Mutating a minibinder against an AAA family ATPase

This site on an AAA family ATPase posed a problem of mixed chemistry. Tryptophans, prolines and aliphatic side chains lay among charged and hydrogen-bonding groups, so a binder had to cover nonpolar surface while compensating for the water it stripped from polar atoms. The starting design was a 70-residue minibinder of three helices. Every structure and every effect on binding described here came from computation, not experiment.

Target sequence: MPGRIILLTGPPGAGKTTVAPALCANAPGPLAVHLETDSFYRNIRKGWLAPWTPESHGQNQVVVAAMLGAAVTYARGGYEVITDGIITDWVRQVFVDGAREAGVVLDFIVLLPDQEIAAQRARARSVDPIRDYGPYLALYSLFAAEDAAHAVDTGDVAPKDLAPALRAGIEAGRFRLAG

Starting binder sequence: SEEEKARDIIHGVFAFLFKAAEEGIDPEDVRPELEGALAEAQAFLAQFPENPELASKLTKVIETVEALLQ

Structure prediction before any mutation:
């Protein structure tokens, strides 16, 4: 059976690093893969350009195409593909167009805890805690403003407890993008 | 297109901010990068006065980077 692509995003402190593996573990089929979008930039060992510069436009297109290509390849191999990271409207549209062209199902999920809970979780991280969440409120507001149709208002529910409900939503088609 | 380039810069800045947050990077250690991102966002904002959605996102970028540079 063909697999599918699930895009998972959310602000810092949303719990993506816990939810993504849990969604792999509760996949309905025998095969699942977790792709982290940042790793595709980290793999550039020579010629890296800061992604916000005009010079980087070609690089960024190549990197996003590589992410899509990997996700589509795994999905066609029968894997459930959990792709997590920062996924803005530009990147999302690349995936929508690519998944449609490949005949691969695409879901999109935004994890959106309460702002105070996100900040608390970021401060409490044992590795690289975010001590001052204030400057990152724009990242939170980006996700809160743009995607109410796909946003999961998680409240204060612990990330490890979210996976069964998210799975139920995925199987019900709640998070399906046209594709 | 001009809009495609502006969306690219918005994505790049937010991806950079997300990485900085996830890695606990002190804004002072990346000040030149933040100043460069600010300058590019300001230039693009001046270029697209007729697109309110894009202007709103670029303004958010500018405000965020300014807060980090304080």
């Amino acid at each position: 059976m063909p697999g599918r692509i699930i895009l998972l995003t959310g602000p810092p402190g949303a719990g993506k690093t816990t939810v993504a593996p849990a969604l792999c573990a509760n996949a309905p089929g025998p095969l699942a893969v977790h792709l982290e979008t940042d790793s595709f930039y980290r793999n550039i060992r020579k010629g890296w350009l800061a992604p916000w510069t005009p010079e980087s436009h070609g690089q960024n297109q190549v990197v996003v195409a590589a992410m899509l290509g990997a996700a589509v390849t795994y999905a066609r191999g029968g894997y459930e593909v959990i792709t997590d990271g920062i996924i803005t409207d530009w990147v999302r549209q690349v995936f929508v167009d690519g998944a449609r062209e490949a005949g691969v199902v695409l879901d999109f999920i935004v994890l959106l805890p309460d702002q105070e809970i996100a900040a608390q979780r970021a401060r409490a991280r044992s590795v690289d805690p975010i001590r001052d969440y204030g400057p990152y409120l724009a990242l939170y507001s980006l996700f809160a403003a743009e995607d109410a149709a796909h946003a999961v208002d998680t409240g204060d529910v612990a990330p490890k407890d979210l996976a069964p409900a998210l799975r139920a939503g995925i199987e019900a088609g709640r998070f399906r993008l046209a594709g | 297109s001009e809009e495609e380039k502006a969306r690219d810069i918005i994505h790049g800045v937010f991806a950079f901010l997300f990485k900085a947050a996830e890695e606990g990077i002190d804004p002072e250690d990346v000040r030149p990068e933040l100043e460069g991102a600010l300058a590019e966002a300001q230039a693009f904002l001046a270029q697209f006065p007729e697109n309110p959605e894009l202007a709103s996102k670029l303004t958010k970028v500018i405000e965020t980077v300014e807060a980090l540079l304080q």

Each round mutated the running best, initially the starting design, and was judged against it.

1. Ile9Pro and Ala21Leu both changed the binder's first helix. Ile9 had rested against target Trp52, while Ala21 had touched target Pro12, Ile130 and Tyr136 and hydrogen-bonded through its backbone to target Arg125. Predicted engagement of the target waned sharply, and both mutations were dropped. The variant could not be placed reliably on the target. Proline may have disrupted the helix, or leucine may have crowded its neighbors, but the two effects could not be separated.

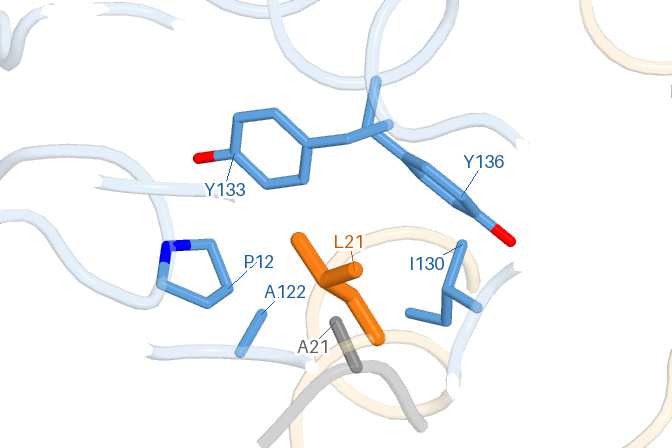
Ala21Leu near target Pro12, Ile130 and Tyr136, with the old side chain gray, the new one orange and target residues blue. Each close-up shows one of several predicted models, with close polar atoms joined by dashes; the text goes by what most predictions agree on, which may be fewer bonds.

2. Asp8Ser replaced a first-helix carboxylate that had touched and hydrogen-bonded to target His57 and Asn60. The variant was predicted to bind more favorably than the running best and took its place. Ser8 kept the bond to His57, reached Asn60 through its own backbone and touched target Trp90. Elsewhere, binder Glu4 gained a hydrogen bond to Trp90, and binder Lys19 a salt bridge to target Asp38. A small neutral hydroxyl probably cost less to bury than a charge.

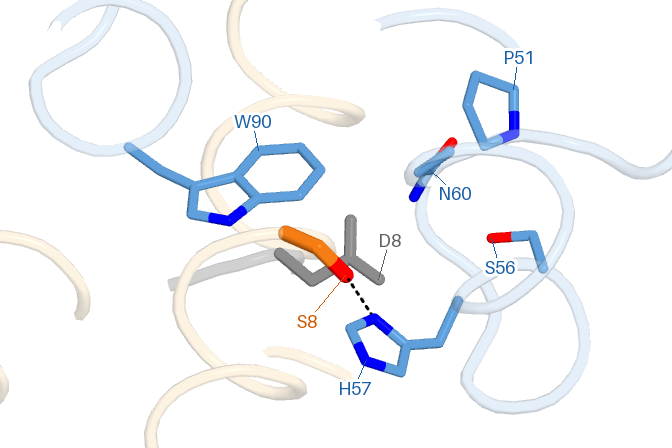
Asp8Ser beside target His57, Asn60 and Trp90.

3. Phe14Gln exchanged a first-helix ring that had lain against target Thr88, Leu139 and Leu142 for an amide. The prediction: essentially no change in binding, so Phe14 stayed. Gln14 touched only Thr88, which suggested that the ring's contacts with the leucines added little net benefit.

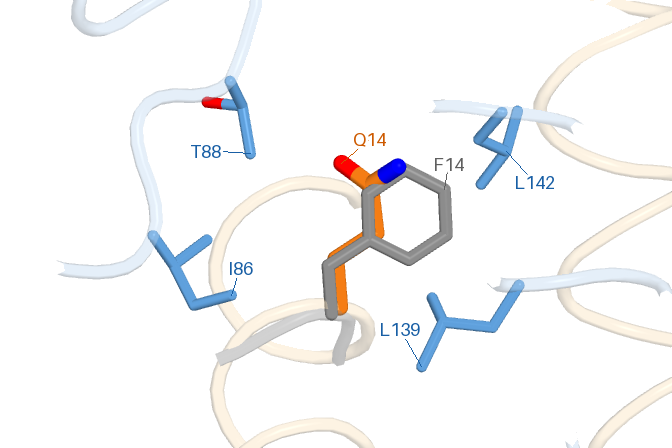
Phe14Gln with target Thr88, Leu139 and Leu142.

4. Gly12Met added a long side chain where the first helix had only grazed target Pro51 and Trp52. Modelled binding dropped, and glycine was retained. Met12 pressed against target Tyr41, Pro51 and Asn60, while binder Ser8 lost its backbone hydrogen bond to Asn60. The extra bulk may have kept the helix from settling close to the target.

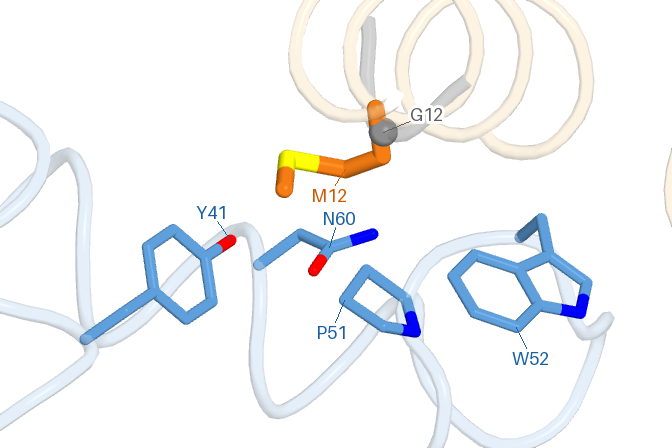
Gly12Met among target Tyr41, Pro51, Trp52 and Asn60.

5. Ala15Gly removed a first-helix methyl group that had sat against target Ile86. Computed binding was roughly preserved, and the running best kept alanine. Gly15 scarcely reached Ile86, while binder Lys60 regained a hydrogen bond to target Ser141. The methyl contact was apparently minor, or its loss was offset.

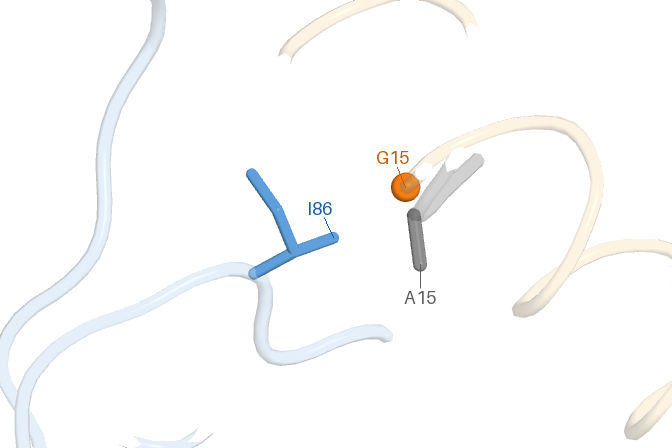
Ala15Gly next to target Ile86.

6. Lys19Arg and Ala37Phe altered the first and second helices. Lys19 had formed a salt bridge with target Asp38 while lying near the positive charge of target Arg42, and Ala37 had touched target Trp52. The mutations left predicted affinity about the same and were not kept. Arg19 contacted Asp38 and Arg42 without the salt bridge, Phe37 still met Trp52, and binder Glu22 gained a salt bridge to target Arg125. Gains and losses may have cancelled.

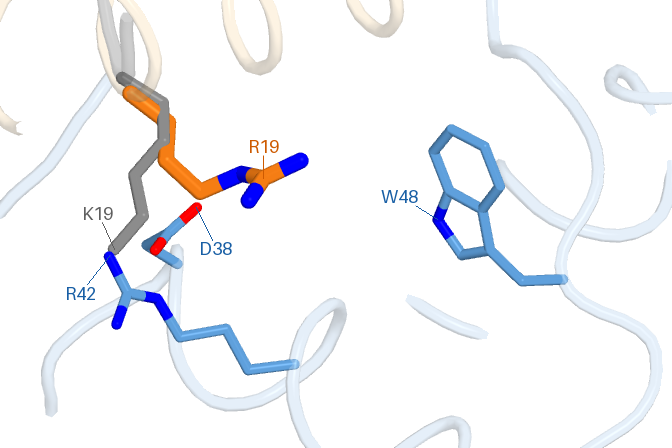
Lys19Arg with target Asp38, Arg42 and Trp48.

7. His11Val replaced a first-helix imidazole that had hydrogen-bonded to target Thr88 and nestled against it and target Trp90 and Val91. Predicted engagement of the target waned, so histidine remained. Val11 touched the same residues but could not make the hydrogen bond, and binder Lys57 lost a salt bridge to target Glu146. A polar partner for Thr88 seemed useful, although valine's modest helix propensity may also have counted.

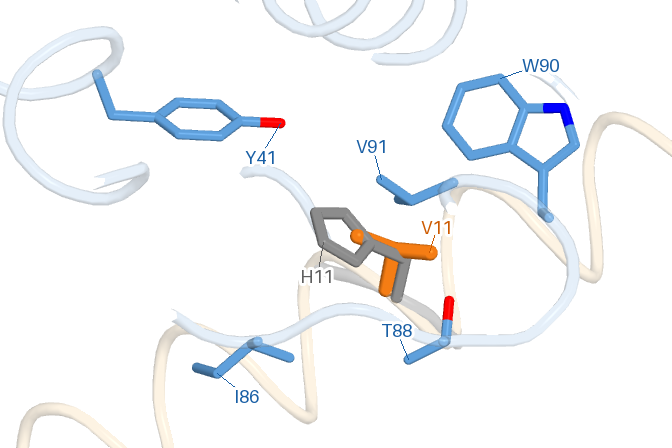
His11Val beside target Thr88, Trp90 and Val91.

8. Ile9Phe put an aromatic ring in the first helix where isoleucine had leaned on target Trp52. In simulations, this variant was predicted to bind more favorably than the running best, and it was carried forward. Phe9 kept the same partner, while binder Glu4 settled against target Trp90, and binder Ser8 gained contact with target His57 and a hydrogen bond to target Asn60. A flat ring plausibly matched the broad indole better and helped seat this end of the helix.

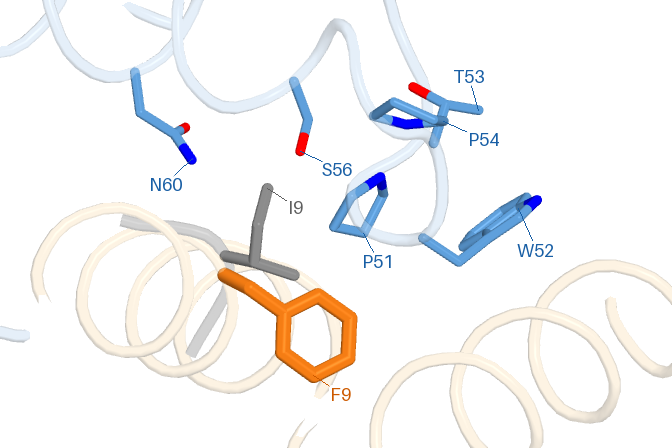
Ile9Phe with target Pro51, Trp52, Thr53 and Pro54.

9. Glu22Leu removed a charge near the end of the first helix, where glutamate had touched target Pro12. Modelled binding dropped, and the mutation was set aside. Leu22 still touched Pro12, so its direct contacts did not explain the result. Glutamate had paired with target Arg125 in some earlier models, and losing that attraction was one possible cause.

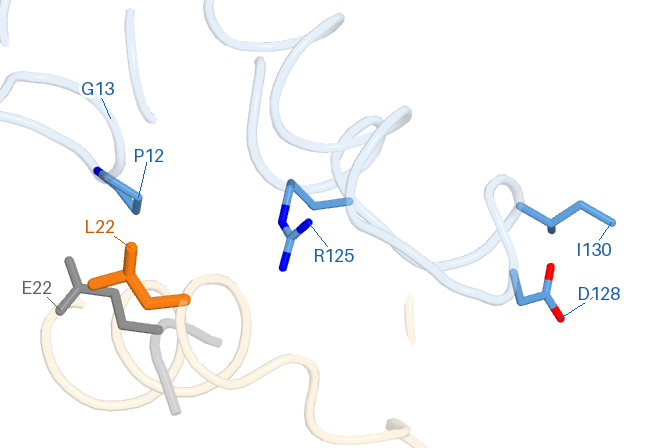
Glu22Leu near target Pro12, Gly13 and Arg125.

10. Lys19Asn and Glu22Tyr neutralized two first-helix residues, the lysine that had paired with target Asp38 and the glutamate that had rested on target Pro12. Computed binding was impaired, and neither was kept. Asn19 only brushed Asp38, Tyr22 lay against target Arg125, and binder Phe14 lost contact with target Ile86 and Phe143. Poorer charge complementarity was a likely reason, though neither mutation could be blamed alone.

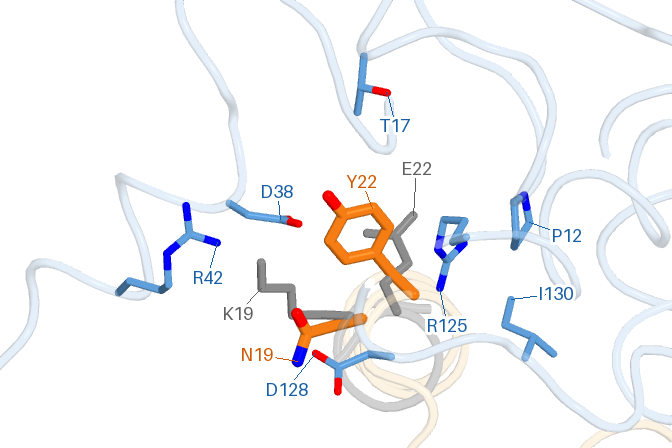
Lys19Asn and Glu22Tyr with target Pro12, Asp38, Arg42 and Arg125.

11. Phe14Val and Glu40Asp shortened two side chains. Phe14 had by then spread across target Ile86, Thr88, Leu139, Leu142 and Phe143, while Glu40, in the second helix, had hardly reached target Trp52. The mutations boosted predicted affinity, and both entered the running best. Val14 retained only Thr88, but Asp40 met target Pro54, as did binder Lys5 and Phe9, and Phe9 also reached target Thr53. The pair may have let the binder sit closer to that part of the target, with the share of each mutation unknown.

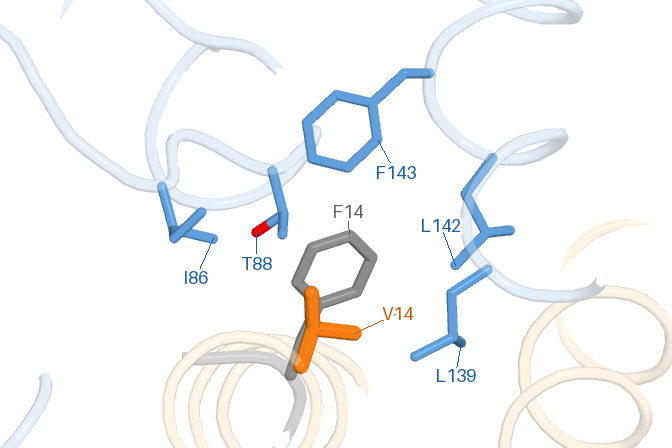
Phe14Val among target Ile86, Thr88, Leu139, Leu142 and Phe143.

12. Phe18Asp and Ala37Ile changed the first and second helices. Phe18 had contacted target Pro11, Pro12, Ile86, Tyr136, Leu139 and Phe143, whereas Ala37 no longer had a consistent partner. Predicted engagement of the target intensified, and both were carried forward. Asp18 stayed against Pro12 and Ile86 and formed a salt bridge with target Lys16, while Ile37 reached target Trp52. A small polar residue may have suited the lysine's surroundings, or isoleucine may have usefully covered the indole, but neither was tested alone.

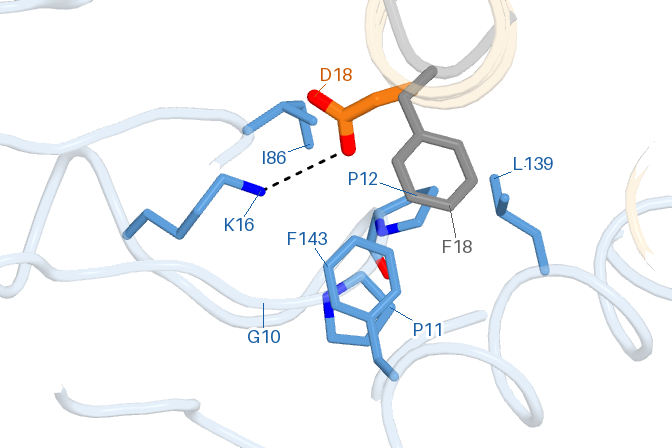
Phe18Asp with target Pro11, Pro12, Lys16 and Ile86.

13. Lys5Ala and His11Asn both lay in the first helix. Lys5 had touched target Pro54 and His57, and His11 had sat against target Ile86, Thr88, Trp90 and Val91. Modelled engagement persisted nearly unchanged, and the running best stood. Ala5 kept His57, while Asn11 touched Thr88 and Val91 and hydrogen-bonded to both the side chain and backbone of Thr88. These bonds, unavailable to valine, may have made up for the lost packing.

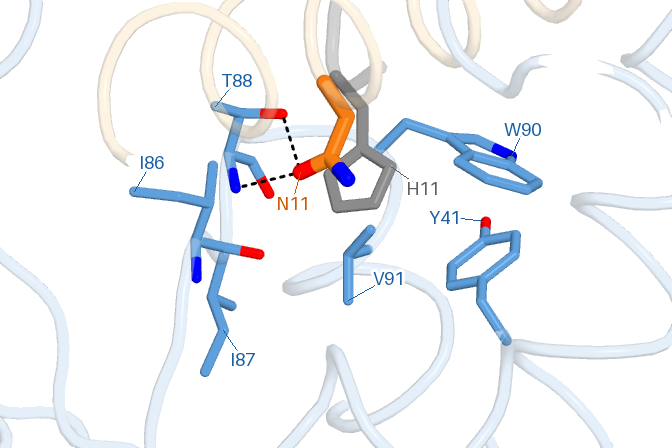
His11Asn beside target Ile86, Thr88, Trp90 and Val91.

14. Val14Met lengthened a first-helix side chain that had been touching target Ile86, Thr88, Leu139 and Phe143. The variant was predicted to bind about as favorably as the running best, so valine stayed. Met14 left Ile86, added target Tyr136 and Tyr140, and hydrogen-bonded to Tyr136 through its backbone, but binder Asp18 lost its salt bridge to target Lys16. The longer chain appeared to rearrange contacts without a net gain.

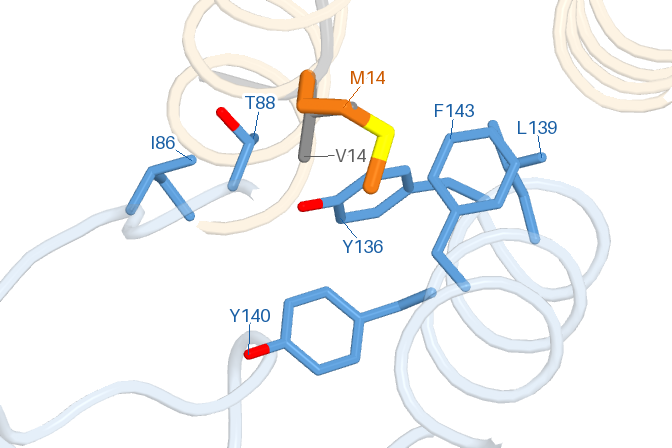
Val14Met with target Thr88, Tyr136, Leu139, Tyr140 and Phe143.

15. Leu17Pro and Glu23Asp changed first-helix residues at the margin of the interface. Leu17 had skimmed target Tyr136 and Leu139, and Glu23 had just reached target Ser126. The prediction: a far worse binder, which was discarded. Pro17 lay against Tyr136 and Leu139, and Asp23 had no stable partner. Binder Asp18 lost target Pro12, Lys16 and Ile86, pairing instead with target Arg125. Proline, which lacks a backbone amide hydrogen, probably distorted the helix, although a contribution from Asp23 could not be excluded.

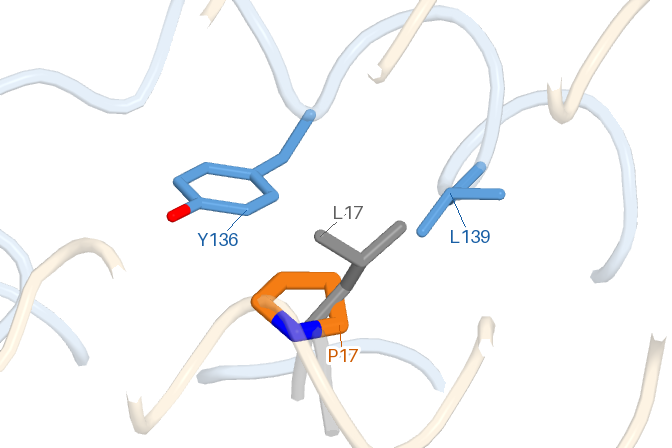
Leu17Pro next to target Tyr136 and Leu139.

16. Asp18Asn neutralized the first-helix carboxylate that had paired with target Lys16 and touched target Pro12 and Ile86. Computed binding stayed about level, and aspartate was retained. Asn18 kept Pro12 and Ile86 without the salt bridge, and binder Glu22 lost its own to target Arg125. The charge at position 18 thus seemed dispensable, making it an unlikely sole explanation for round 12.

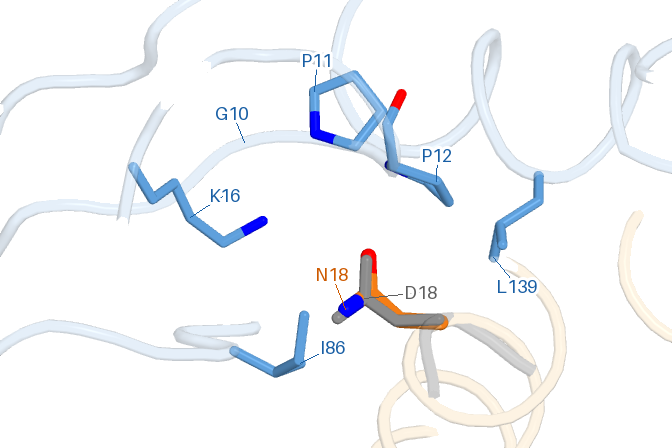
Asp18Asn near target Pro12, Lys16 and Ile86.

17. Glu4Thr shortened a residue early in the first helix that had lain against target His57 and Trp90 and hydrogen-bonded to target Gln61 and Trp90. Predicted binding was essentially preserved, and glutamate stayed. Thr4 kept the packing but neither hydrogen bond, so those bonds probably offered little advantage over bonds to water.

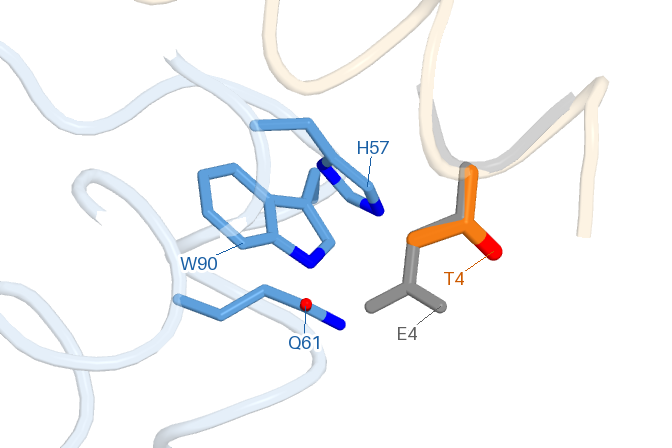
Glu4Thr with target His57, Gln61 and Trp90.

The best design overall came from round 12. It carried Asp8Ser, Ile9Phe, Phe14Val, Phe18Asp, Ala37Ile and Glu40Asp, and it was predicted to bind far better than the start, with a confidently modelled interface.

Final binder sequence: SEEEKARSFIHGVVAFLDKAAEEGIDPEDVRPELEGILADAQAFLAQFPENPELASKLTKVIETVEALLQ

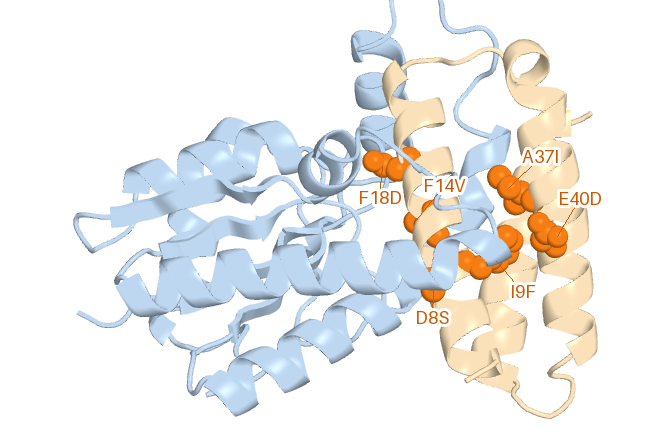
The final complex, with the target pale blue, the binder pale orange and side chains that differ from the start as orange spheres.

The predictions favored a binder whose first helix carried most of the interface. The clearest preferences, each isolated by a single mutation, were a small neutral serine at binder position 8 beside target His57 and Asn60, an aromatic ring at 9 against target Trp52, a hydrogen-bonding side chain at 11 facing target Thr88, glycine over bulky methionine at 12, and glutamate over leucine at 22 near target Arg125.

Less directly, paired mutations supported a small polar residue at binder position 18 near target Lys16, isoleucine at 37 on target Trp52 and aspartate at 40 by target Pro54. Binder positions 4, 14 and 15 tolerated the substitutions tried. Salt bridges from binder Arg7 and Lys57 to target Asp89 were present, but their importance went untested. The predictions argued against bulk at 12, against nonpolar replacements at 11 and 22, and probably against proline in the first helix, which appeared in both of the far worse variants.